# A minibinder on the head decoration protein of Aurantimonas coralicida

The covered surface of the head decoration protein from Aurantimonas coralicida consisted of short strands bearing isoleucine and leucine, bordered by loops rich in glycine and aromatic residues. A 67-residue minibinder lay across it. All structures and binding effects described here were predicted by computation, and none was measured.

Target sequence: MAIDSNLYTIPGLKAEKDLSSHQFKAMELSGAFQVDLPDSAADIVVGILQNKPAAAGRAAEVRQFGITKWKAGATITVGARVGTTSAGLAVVKTANNDWFNGIALSAGDNGEIVEVLLTGGGYFGT

Starting binder: MSMPEEAAEAIKLAAKKGGKEDAKKVYKQFQEVMEKGKGPAAFPPEVQKQIREAMKEALEEIEEEDS

The binder's first helix rested on target F65, I67, L105 and L117, with a salt bridge from binder K17 to target E115. Its second helix ran from target V78 past I103 to F124, and the following loop paired its backbone with target Y123. Every mutation was in the binder, and each mutant was compared with the working design, the best one so far.

## K38R + A41K

This mutant scored level with the starting design, which was kept. R38 preserved the backbone hydrogen bond to target Y123 and added a bond to the backbone of target T126, without evident benefit. K41, like the alanine before it, only grazed the target's glycine-rich loop.

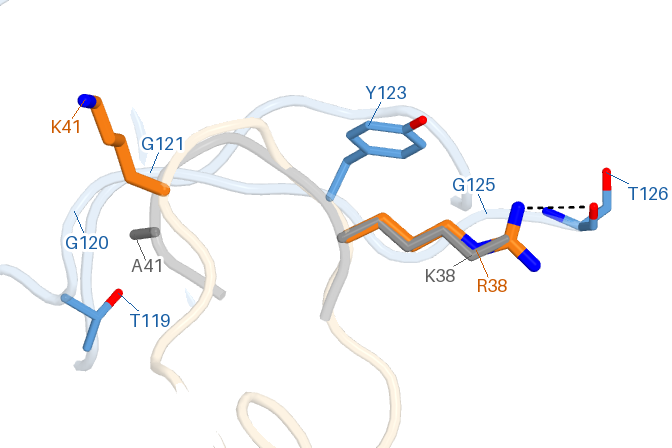
K38R + A41K near target G120, Y123 and T126, with old side chains in gray, new ones in orange and target residues in blue. Only one of the repeated predictions is pictured each time, with dashes for its possible hydrogen bonds; the description keeps to bonds found in a majority of the models.

## A14S + K17R + D22E

The combination scored far below the working design. The binder shifted: R17 lay on target F65 instead of pairing with E115, E22 lost target V78, and S14 brushed target F65 and G66. Although the charges were conserved, the original contacts were not, and no single mutation could be blamed.

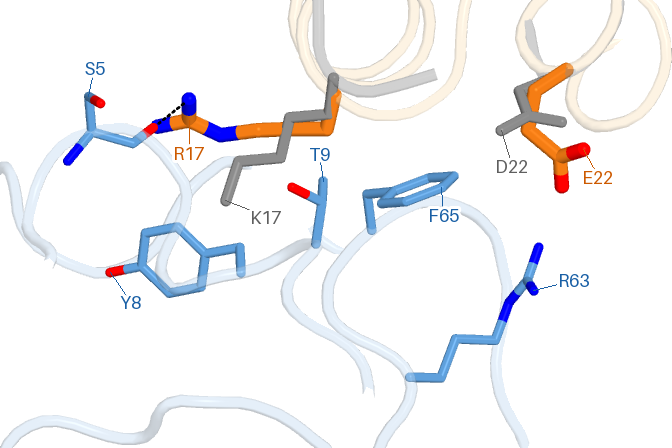
K17R and D22E near target Y8, R63 and F65, with the old binder laid onto the new pose.

## E9R + L13I + A41M

These mutations left the score about unchanged. In the first helix, R9 leaned on target I67, and I13 exchanged target E115 for I67 and L105. In the loop, M41 reached target F65 and G120. The added nonpolar contact brought no net gain.

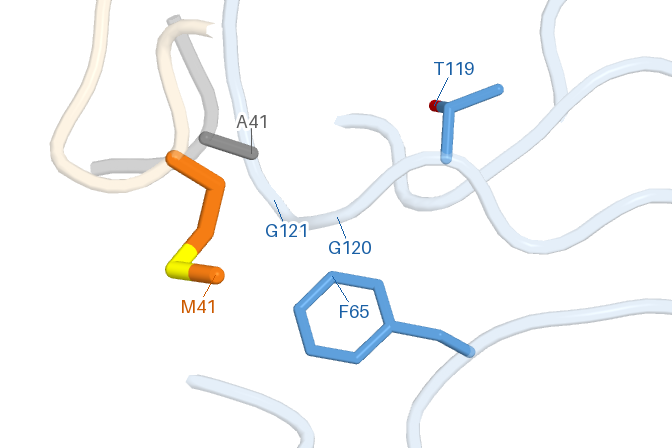
A41M beside target F65, T119, G120 and G121.

## A10S

Serine scored on a par with alanine. It stayed against target L105 and L117 but lost I67, suggesting that this hydrophobic site tolerated a small polar side chain.

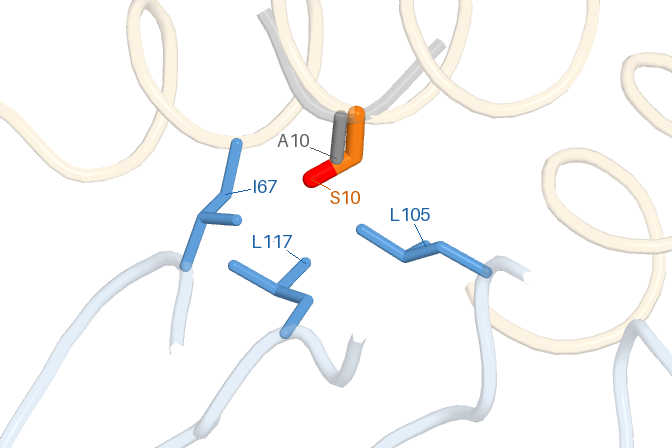
A10S among target I67, L105 and L117.

## M1L + E9D + E32T

Again the score hardly moved. The previously free first residue now skimmed target L7 and Y8, position 9 remained marginal to target I67, and T32 settled against target F124. These peripheral contacts apparently added little.

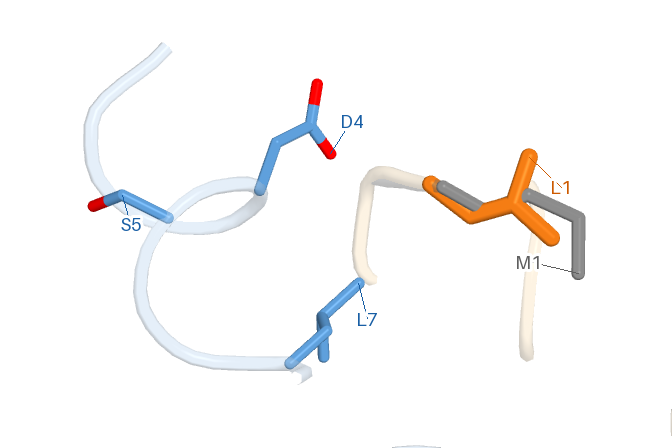
M1L near target D4, S5 and L7.

## A10L + F30S + F43Y

This mutant fell far below the working design and could not be placed reliably on the target. Leucine may have crowded the site that A10 occupied among target I67, L105 and L117, while serine removed the ring that had covered target I103, L117 and T119. Binder F43 had made only faint contact. Their separate effects remained unknown.

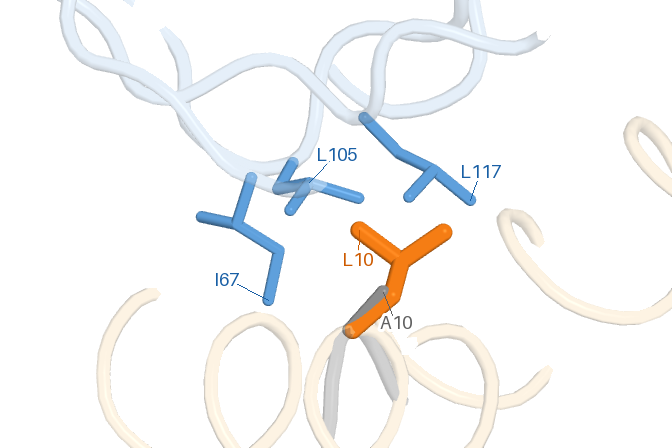
A10L beside target I67, L105 and L117, with the mutant laid onto the earlier design's pose.

## E9A + F30Y + K36L

The three together scored far lower than the working design. A9 remained marginal and Y30 kept the phenylalanine's partners, but L36 largely withdrew from target F124. Binder V33 also lost F124, and binder K38 lost its backbone bond to target Y123. Loosening at this end of the interface plausibly explained the drop.

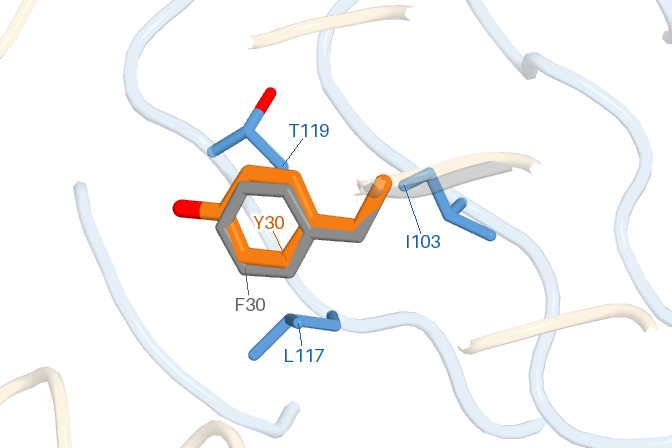
F30Y against target I103, L117 and T119.

## D22W + A41G

This pair also scored far below the working design. W22 still lay on target V78, and G41 still only skirted target T119 and G121, now with G120. The contacts did not explain the loss.

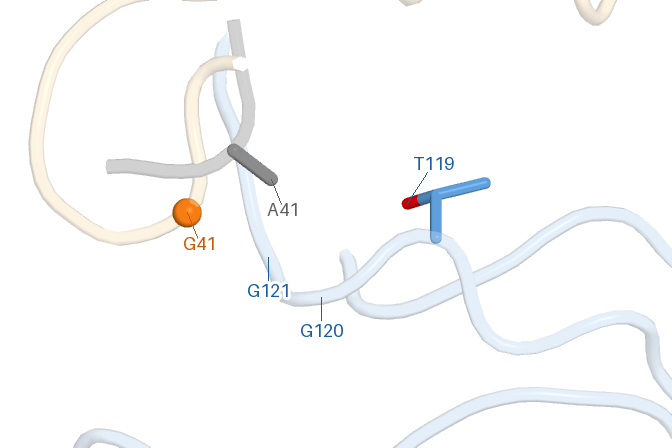
A41G beside target T119, G120 and G121.

## D22G + A41M

Here the score matched the working design. M41 nestled against target F100 and G120 to G122, forming a backbone hydrogen bond with G121. However, G22 nearly let go of target V78, and binder K17 lost its salt bridge. Gains and losses may have cancelled, and the starting design stayed in place.

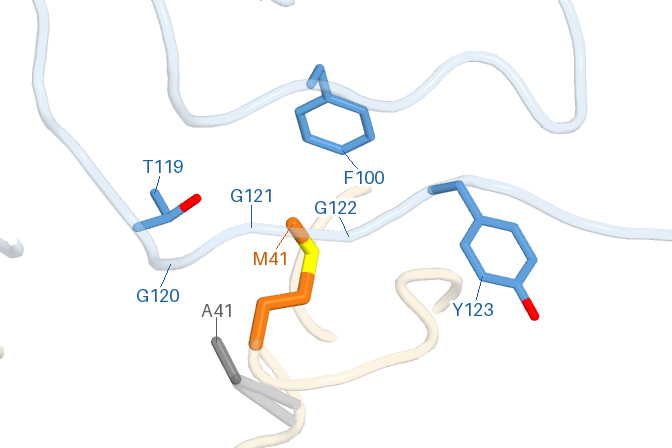
A41M with target F100 and the loop from T119 to Y123.

## A7F + F30M

This mutant scored above the starting design and became the working design. In the first helix, F7 pressed on target L117, which alanine had scarcely reached. In the second, M30 kept target I103 but gave up L117 and T119, while binder E32 and K38 gained contact with target F124. Aromatic cover of L117 thus passed between helices, and the flexible methionine may have made room for it. Neither mutation was tested alone.

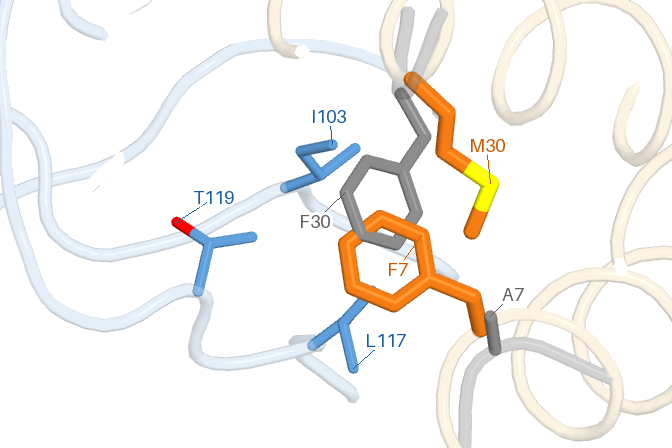
F30M and A7F by target I103, L117 and T119.

## F7Q + A14M

The score dropped far below that of the new working design. Q7 still touched target L117, but a polar amide probably suited leucine less well than a ring. M14 reached target L105, while binder L13 and K17 lost their packing on target E115, perhaps displaced by the added bulk.

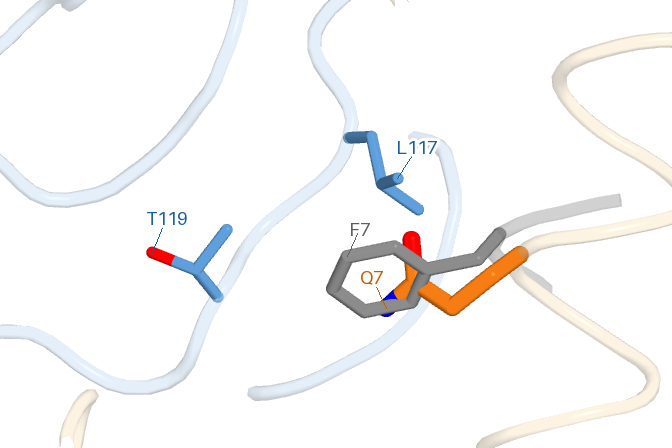
F7Q near target L117 and T119.

## D22P

Proline alone scored far below aspartate. Contact with target V78 persisted and binder M30 gained target L117, although binder K38 lost target F124. These modest changes hardly accounted for the result. Proline, rigid and lacking a backbone NH, may have strained the second helix.

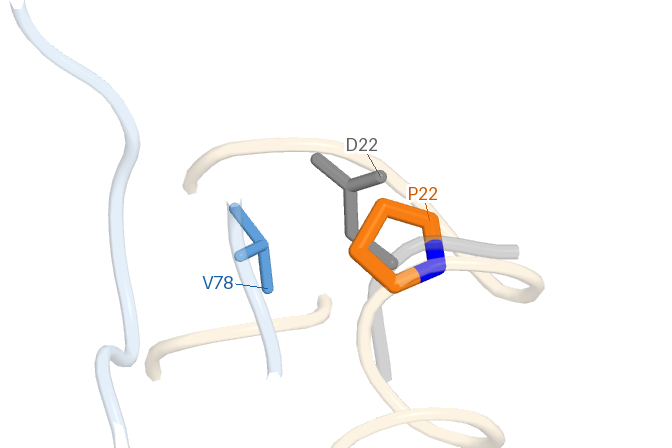
D22P next to target V78.

## E6A + P40T

This pair scored about even with the working design and was not kept. A6 surrendered the glutamate's salt bridge to target R63 and its hydrogen bond to the backbone of target I67. T40 left target W99 for F65 and G120 and made a backbone bond with G121, possibly offsetting that loss.

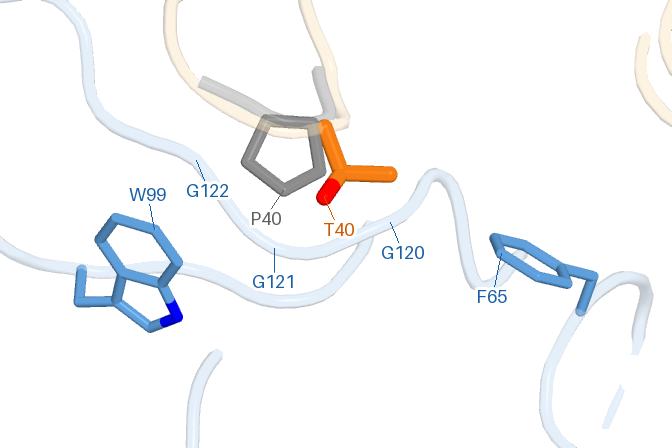
P40T among target F65, W99, G120 and G121.

## P40A

This single mutation scored above the working design and was carried forward. Proline had rested on target W99 and G121. Alanine lay against G120 and formed a backbone hydrogen bond with G121, and binder K38 gained a bond to the backbone of target F124. Replacing proline frees an NH and relaxes the backbone, which probably helped the two loops pair. Threonine had bonded to G121 too, but in a mutant lacking binder E6.

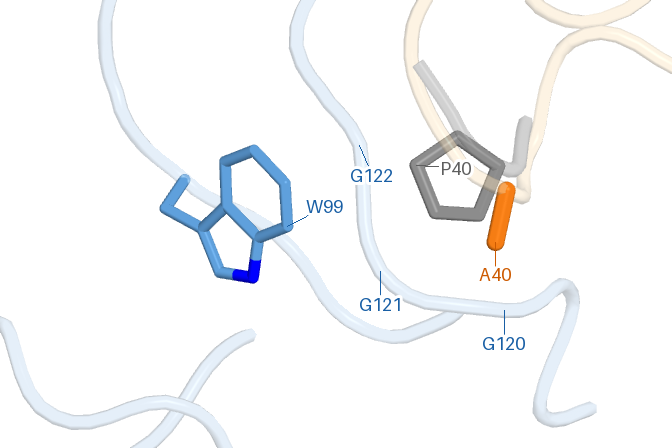
P40A beside target W99, G120, G121 and G122.

## D22T + E32P

The mutant scored far below the working design, with no dependable binding pose. The replaced residues had touched target V78 and F124. Proline within the second helix was a likely cause, though the β-branched threonine could have contributed.

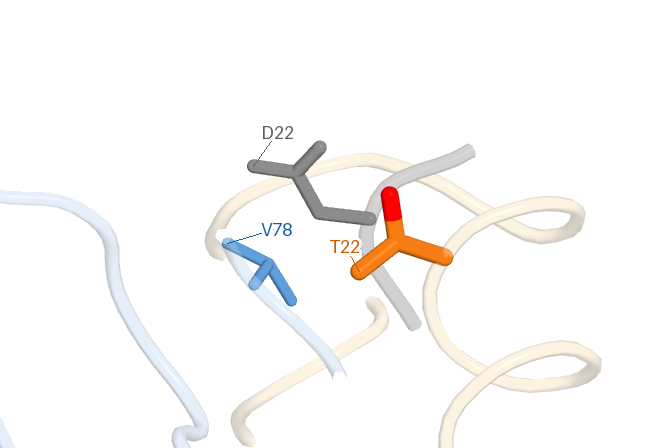
D22T near target V78.

## M1S + M3P + G37A

This combination scored above the working design and replaced it. S1 made a backbone hydrogen bond to target Y8, where methionine had held no stable contact. P3 kept target F65 from the beginning of the first helix, where proline is usually tolerated, and binder E6, F7 and F43 joined it there. A37 supplied a methyl group against target F124, which glycine had only brushed. The gain could not be assigned to one mutation.

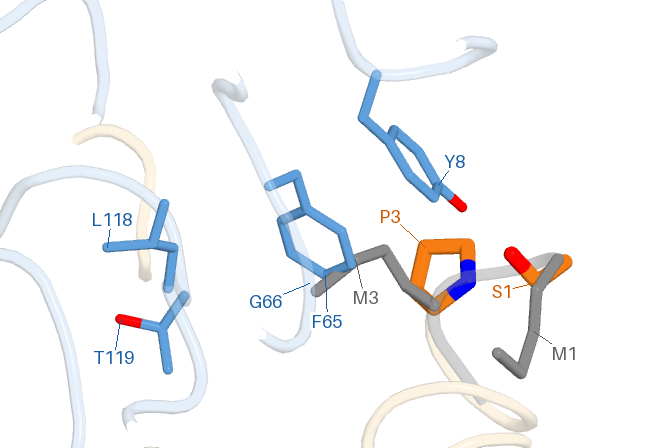
M3P and M1S near target Y8, F65 and G66.

## What this target wants from a binder

The best design carried M1S + M3P + A7F + F30M + G37A + P40A and scored far above the start, with a confidently predicted interface.

Final binder: SSPPEEFAEAIKLAAKKGGKEDAKKVYKQMQEVMEKAKGAAAFPPEVQKQIREAMKEALEEIEEEDS

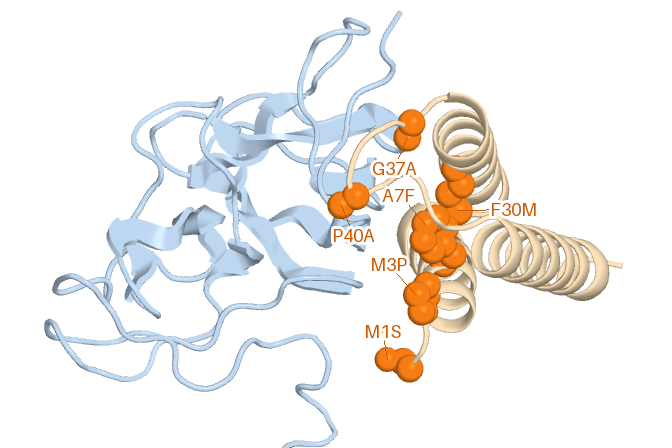
The final complex, with the target in pale blue, the binder in pale orange and side chains differing from the start as orange spheres.

The predictions favored nonpolar cover of target F65, I67, I103, L105 and L117. The binder supplied it through an aromatic residue at 7 paired with methionine at 30, a small residue at 10, and P3, L13 and V26. Binder V33, K36 and A37 covered target F124. Alanine at 40 suited backbone pairing with target G121, alongside the bond from binder K38 to target Y123. Binder E6 and K17 provided charge partners for target R63 and E115, although each salt bridge was lost in a mutant that held its score.

The predictions argued against proline at binder position 22. Less certainly, because other mutations accompanied them, they disfavored proline at 32, bulk at 10, 14 or 22, polar replacements at 7 or 30, and changes that loosened contact with target Y123 and F124.